# Fitting a nanobody to an AraC family regulator

An arginine sits on one strand of the target, a positive charge beside a hydrophobic patch of leucines, with acidic residues on the strand next door. The target is an AraC family transcriptional regulator, possibly a single domain of it, and the binder is a nanobody. All structures and binding outcomes here were predicted by a model, and none was measured in the lab.

Target sequence: MPSPHTLLLQQPGPRPAFYRVAEHLWGAGCNVDSDGDSRTADDDQWTELTLILRNSSQQRLDIEPLSLAPLVLLIRASQADLGQKAAQFIQSVAGGTLQAPIKDR

Starting nanobody: EVQLVESGGGLVKPGGSLRLSCAASGFSIRDYDLFWFRQAPGKEREFVSAIETDGDTMYADSVKGRFTISRDNAKNSLYLQMNSLRAEDTAVYYCVTPMADPDRRKVYWGQGTLVTVSS

Predicted complex (target, then binder):
Amino acid sequence: MPSPHTLLLQQPGPRPAFYRVAEHLWGAGCNVDSDGDSRTADDDQWTELTLILRNSSQQRLDIEPLSLAPLVLLIRASQADLGQKAAQFIQSVAGGTLQAPIKDR
Amino acid sequence: EVQLVESGGGLVKPGGSLRLSCAASGFSIRDYDLFWFRQAPGKEREFVSAIETDGDTMYADSVKGRFTISRDNAKNSLYLQMNSLRAEDTAVYYCVTPMADPDRRKVYWGQGTLVTVSS
């Protein structure tokens, strides 16, 4: 099940807590399954995050490191707009250089 | 065993061209996004280009319009056509694929191929 849409975030600083990512994507009170390497709810140093919206089998976000030094996060989603929203939100909090597929339209 | 082996690097003059290849073994590239990264002397590794499973591509701003990434699923290979080469393109170029294994997510890097752009 490869995602057709991948984004990269290069050299971000501290990331938003994982639940803020979920709330940005699906709103406060969203019901998600989460996994990753966050040690606490407020962890800002995570490098792995998976979010799956429970009431929709098709909405999934996966984030993993391509590199740890320098930090480069691979951001994949089941849908292109979901990945874009997540990547832009994380960048807005953490900084870094976002690379996304080039669209002329 | 998963392996990525880059080839095609060499010495080239500014304005010249090179084509890099990455031969994959131990898995089918059809199911995975593939990436080129590079590391210039004294610098950190940096993103160059990517190609997704559906064929969509990404390029770093510094290479847009000069480099073209492609894949050949039947030959299990990834390519980077580099045109209008500049001295700042001098680097070791790496083929990279993020693959999950049953117990841990894992990213595979090739050994790299050296590209030197010099007069």

Residues are numbered sequentially along each chain, not by an antibody scheme. At the start, the binder's Phe35, Phe37 and Phe47 together covered target Leu8, Leu66, Val72 and Leu74. Binder Asp33 formed a salt bridge with that arginine, Arg76, and binder Arg105 formed another with target Glu64. Each design was made from the best one so far, called the baseline, and compared with it.

## Design 1: A100V

A100V, in CDR3, left the score about where it was. Neither alanine nor the larger valine made lasting contact with the target, so the extra methyl groups apparently had nothing to rest against.

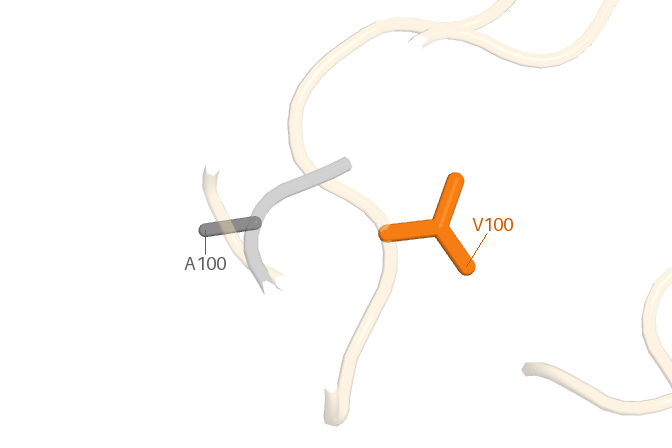
A100V with the old binder overlaid on the new pose, the old side chain gray and the new one orange; target residues, blue in close-ups, are too distant to appear. In every panel, a dashed line is a polar contact in that particular model; the text follows the consensus of the predictions, so the two can differ.

## Design 2: R105H

The CDR3 substitution R105H tied with the baseline. Histidine replaced the salt bridge to target Glu64 with a hydrogen bond and leaned against target Glu48, seemingly an even trade on this acidic surface.

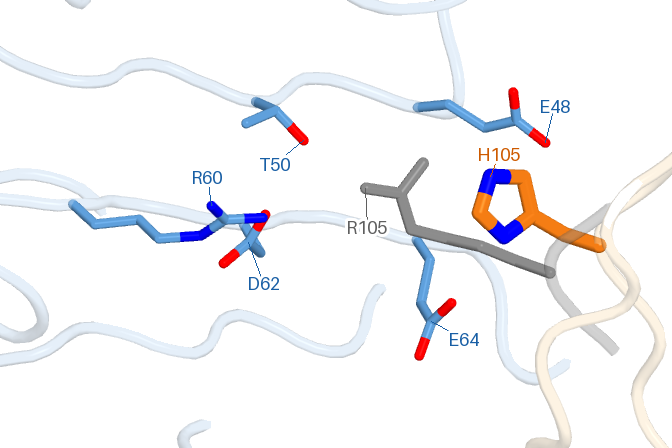
R105H with target Glu48, Thr50, Arg60, Asp62 and Glu64.

## Design 3: D56E

With D56E in CDR2, the score hardly moved. Aspartate had no stable partner, whereas the longer glutamate reached target Lys103. Elsewhere, binder Arg105 lost its salt bridge to target Glu64, which may have offset any benefit.

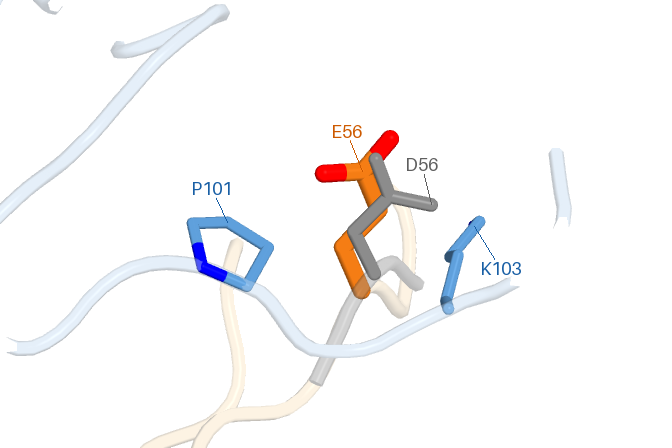
D56E beside target Pro101 and Lys103.

## Design 4: T53I

T53I, also in CDR2, came out level. Threonine had grazed target Ser3 and Pro4, and isoleucine grazed only Ser3. New contacts from binder Phe47 to target Gln10 and from binder Asp56 to target Lys103 brought no evident advantage.

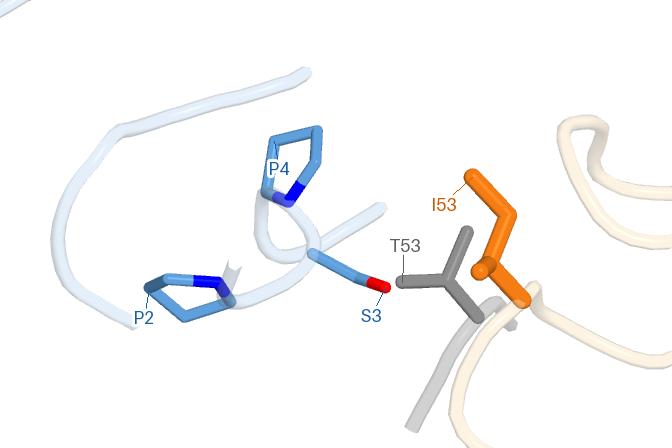
T53I near target Pro2, Ser3 and Pro4.

## Design 5: F35K

F35K, in CDR1, was far inferior by the score. Phenylalanine had lain against target Leu8, Leu66 and Leu74. The lysine variant could not be placed reliably on the target, so its contacts are unknown. The likely cause was the loss of a ring that covered the leucines, together with the cost of burying a charge among them. The starting nanobody remained the baseline.

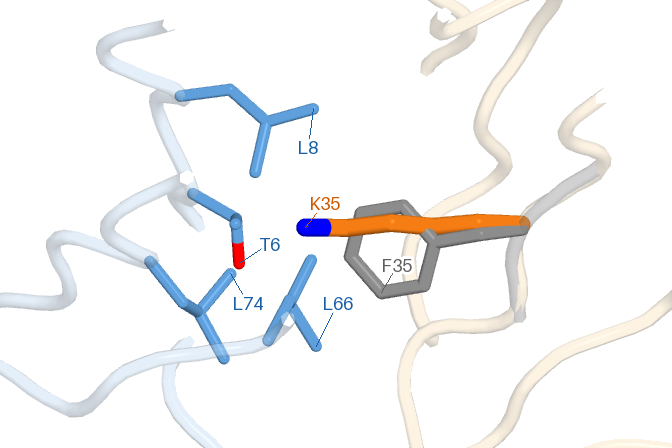
F35K overlaid on the earlier design's pose, with target Thr6, Leu8, Leu66 and Leu74.

## Design 6: D54G and P98S

Combining D54G in CDR2 with P98S in CDR3 gave a design that was superior by the score. Position 54 had no persistent contact before or after. Binder Pro98 had rested on target Leu66 and Leu74, while serine hydrogen-bonded to target Glu64 and, through its backbone, to Arg76. Binder Glu52 lost a hydrogen bond to target Thr6.

Replacing a rigid proline may have let the loop adjust to these charged residues, although this design alone could not separate the two substitutions. Both entered the baseline.

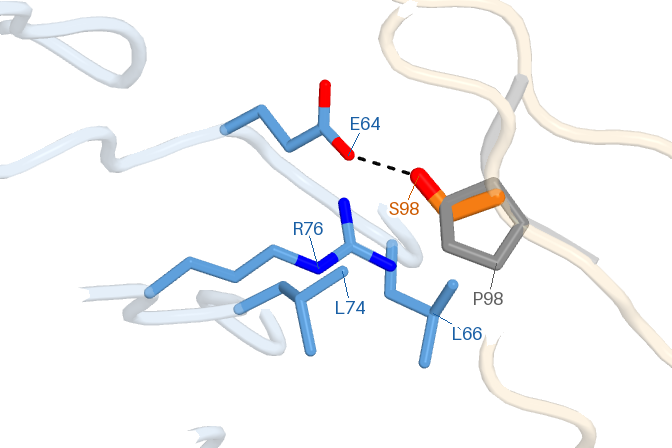
P98S with target Glu64, Leu66, Leu74 and Arg76.

## Design 7: A100V

On the new baseline, A100V made no real difference to the score. Alanine now brushed target Arg76, and valine brushed both Arg76 and Glu64, presumably too lightly to matter.

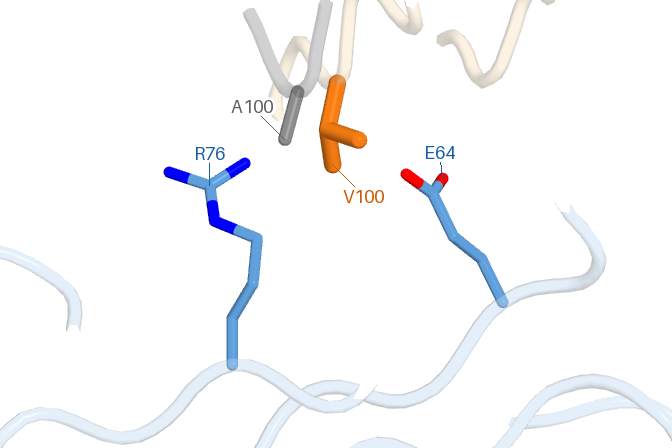
A100V near target Glu64 and Arg76.

## Design 8: D56E and R105H

Together, D56E and R105H scored on a par with the baseline. Either acid at position 56 lay against target Pro101. Binder Arg105 had formed salt bridges with target Asp62 and Glu64 and a hydrogen bond with Thr50. Histidine instead hydrogen-bonded to target Glu64 and the backbone of Pro65 while resting against both, which may have compensated.

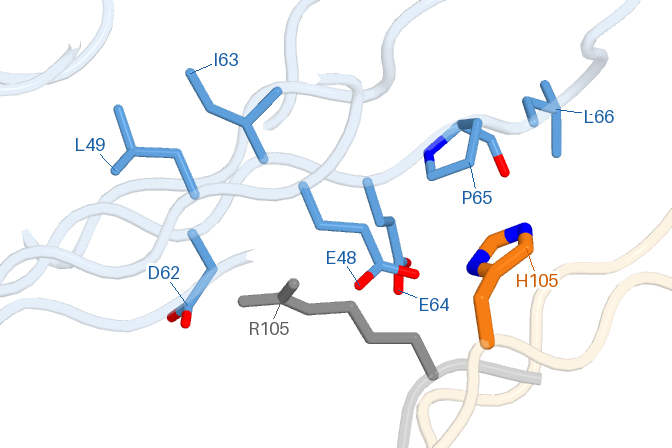
R105H with target residues including Glu48, Asp62, Glu64 and Pro65.

## Design 9: D56P

D56P was neither superior nor inferior by the score. Aspartate's packing against target Pro101 gave way to glancing contacts with Pro101 and Lys103, suggesting that little depended on it.

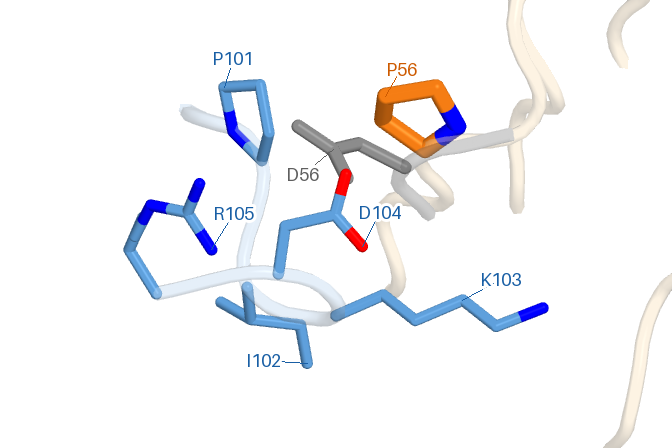
D56P alongside the target stretch from Pro101 to Arg105.

## Design 10: T57V

The score held steady with T57V in CDR2. This position hydrogen-bonded to target Ile102, backbone to backbone. Such a bond needs no side-chain hydroxyl, and the similarly shaped valine preserved it.

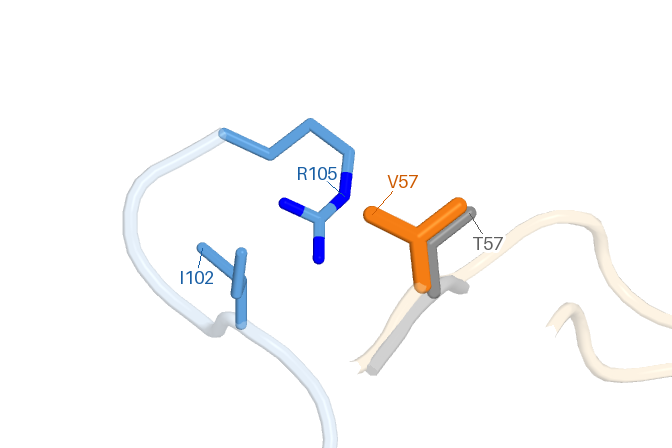
T57V with the target's Ile102 and Arg105.

## Design 11: G54D and K106Q

G54D paired with the CDR3 substitution K106Q produced another tie. The restored aspartate only skimmed target Ser3, where glycine had no stable contact, and neither residue at 106 engaged the target. This points to P98S as the useful half of design 6, provided K106Q was not masking a loss.

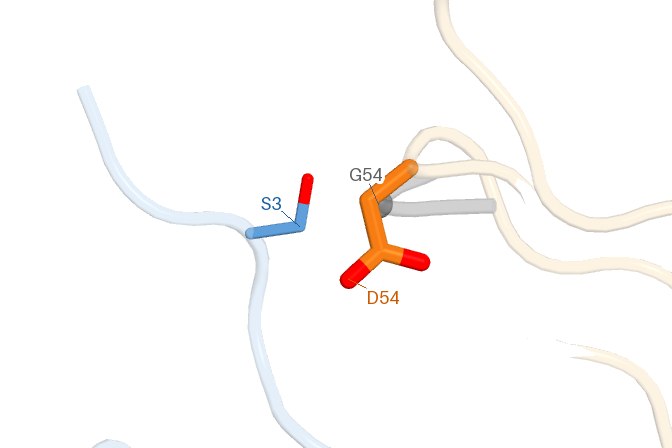
G54D near target Ser3.

## Design 12: D31Y and S98E

D31Y in CDR1 and S98E in CDR3 together roughly matched the baseline. Position 31 stayed out of the interface. At 98, glutamate gave up serine's hydrogen bonds for a salt bridge with target Arg76 and packing against Leu74, but brought its negative charge close to target Glu64. Binder Glu52 also stopped packing against target Thr6. The gains and costs may have cancelled.

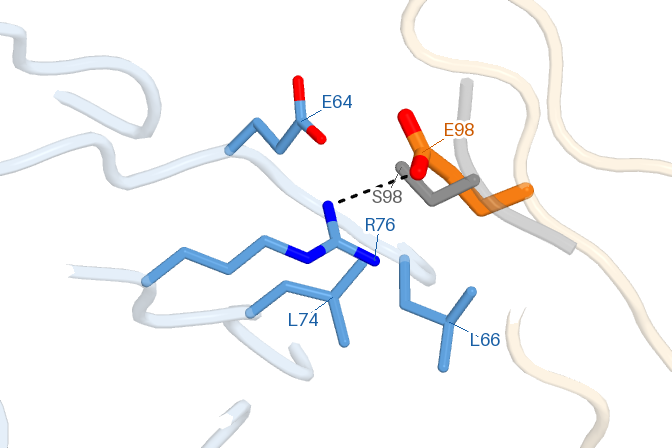
S98E with target Glu64, Leu66, Leu74 and Arg76.

## Design 13: D56Q

By the score, D56Q was equivalent to the baseline. Glutamine touched target Pro101 more lightly than aspartate had. With glutamate and proline also tolerated, position 56 seemed to demand no particular charge or shape.

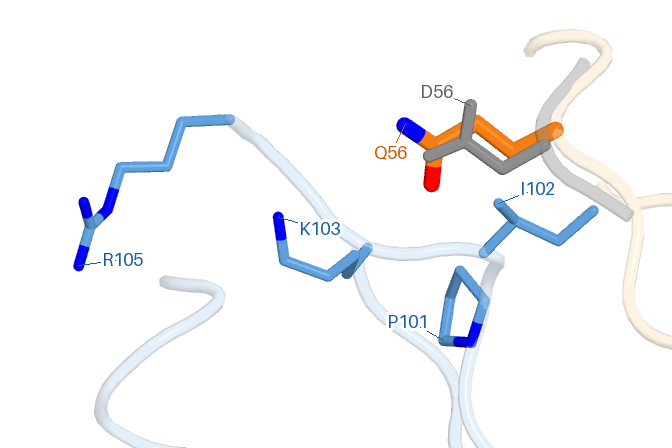
D56Q with target Pro101, Ile102, Lys103 and Arg105.

## Design 14: R105T

R105T left the score essentially unchanged. Threonine lost arginine's salt bridges to target Asp62 and Glu64 and its bond to Thr50, yet still touched Glu64 and hydrogen-bonded to it. Every residue tried here made a polar contact with Glu64, which may have been enough. The baseline was still design 6.

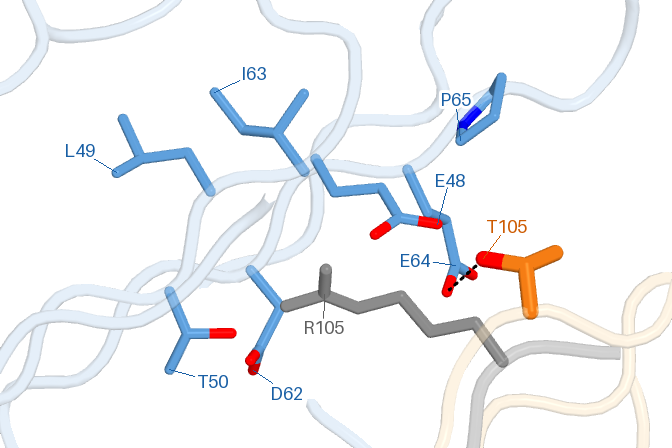
R105T with target residues including Glu48, Thr50, Asp62 and Glu64.

## Design 15: M99N

M99N, in CDR3, proved superior by the score. Methionine had made no lasting contact, whereas the asparagine's backbone hydrogen-bonded to target Arg76. Further along the loop, binder Pro102 settled against target Asp62, and binder Asp103 formed a salt bridge with target Arg60.

None of these contacts used the new side chain, so asparagine probably acted by changing the loop's preferred shape. M99N was carried forward.

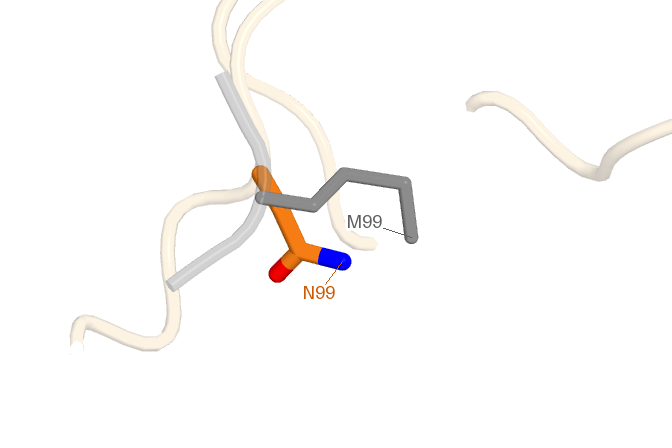
M99N, with no target residue near enough to be drawn.

## Design 16: A100V

Added to the baseline containing Asn99, A100V was superior by the score. Alanine had only grazed target Pro4 and Arg76, but valine packed against both. The backbone hydrogen bond from binder Ser98 to target Arg76 was regained, while the salt bridge from binder Asp103 to target Arg60 disappeared.

The same substitution had been neutral in designs 1 and 7. The preceding changes had plausibly brought the loop close enough for valine to meet the proline ring and the arginine's long side chain. A100V joined the baseline.

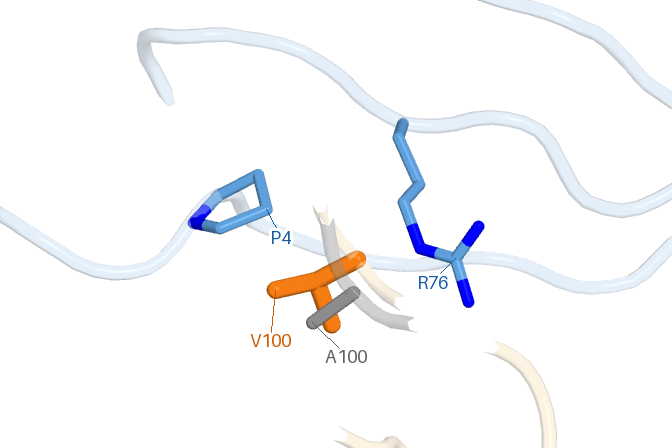
A100V with target Pro4 and Arg76.

## Design 17: E52Y and P102Y

The design carrying E52Y in CDR2 and P102Y in CDR3 was inferior by a wide margin. Tyr52 kept glutamate's packing against target Thr6 and the hydrogen bond to its backbone, and also reached target Pro101. Tyr102 kept proline's contact with target Asp62 and added Arg60.

Elsewhere, binder Phe47 lost its packing against target Gln10, binder Met58 came away from target Thr6, and binder Arg105 lost a salt bridge with target Glu48. The bulky rings may have disturbed the wider fit, but the contacts do not fully explain so large a drop or say which substitution caused it. Neither was kept.

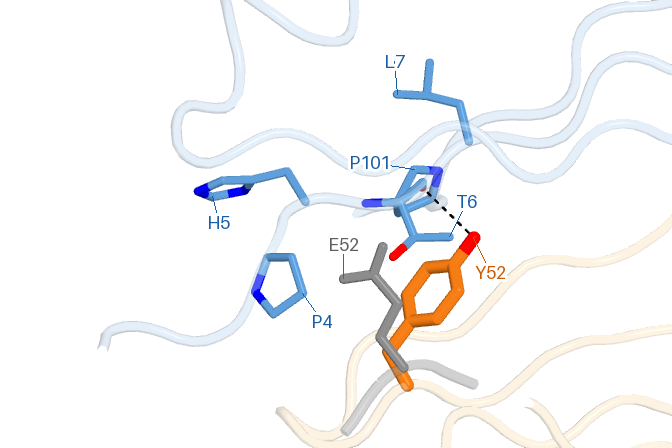
E52Y with target Pro4, His5, Thr6, Leu7 and Pro101.

## Design 18: V96Q

V96Q, at the base of CDR3, was greatly inferior by the score. Like valine, glutamine lay against target Leu66, and it added a hydrogen bond to that residue's backbone. However, binder Phe37 lost contact with target Val72, and binder Val107 with target Leu66. A longer, polar side chain probably disrupted the hydrophobic cluster by more than a hydrogen bond could repay. Valine stayed.

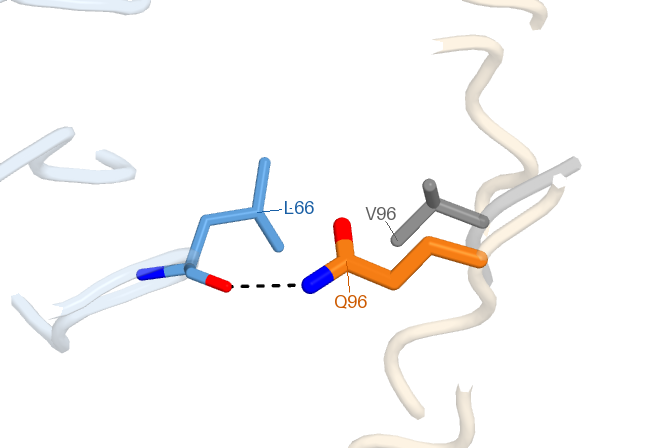
V96Q beside target Leu66.

## The final design

Design 16 was the best overall and far superior to the start by the score. It carried D54G, P98S, M99N and A100V, and its interface was predicted with confidence.

Final nanobody: EVQLVESGGGLVKPGGSLRLSCAASGFSIRDYDLFWFRQAPGKEREFVSAIETGGDTMYADSVKGRFTISRDNAKNSLYLQMNSLRAEDTAVYYCVTSNVDPDRRKVYWGQGTLVTVSS

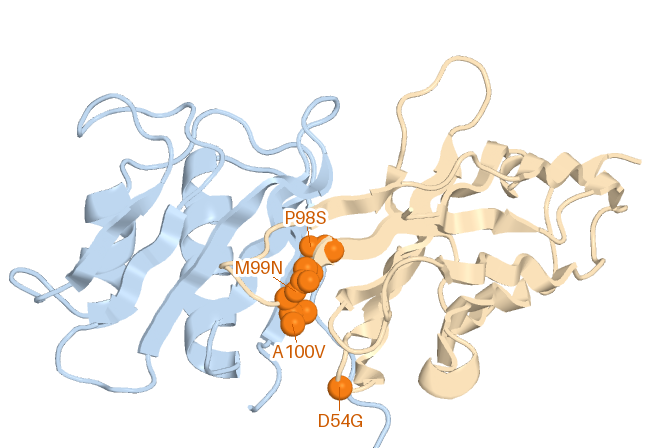
The final complex, with the target pale blue, the binder pale orange and the side chains that differ from the start shown as orange spheres.

## What this target wants from a binder

The predictions favored a nonpolar cover over target Leu8, Leu66, Val72 and Leu74, supplied by the binder's aromatic Phe35, Phe37 and Phe47 and its compact Val96 and Val107. Around that core, binder Asp33 paired with target Arg76, binder Glu52 and Met58 met target Thr6, and the backbone at binder position 57 bonded to target Ile102.

The predicted gains centered on how CDR3 met target Arg76. The favored loop had a polar residue in place of proline at 98, asparagine at 99 and, with those in place, valine at 100. At binder position 105, a polar partner for target Glu64 appeared sufficient, with or without a positive charge. Binder positions 31, 53, 54, 56 and 106 tolerated what was tried.

The predictions argued against charged or long polar side chains in the core, at binder positions 35 and 96, and against placing tyrosines at 52 and 102 together. They favored new contacts that left the hydrophobic core intact.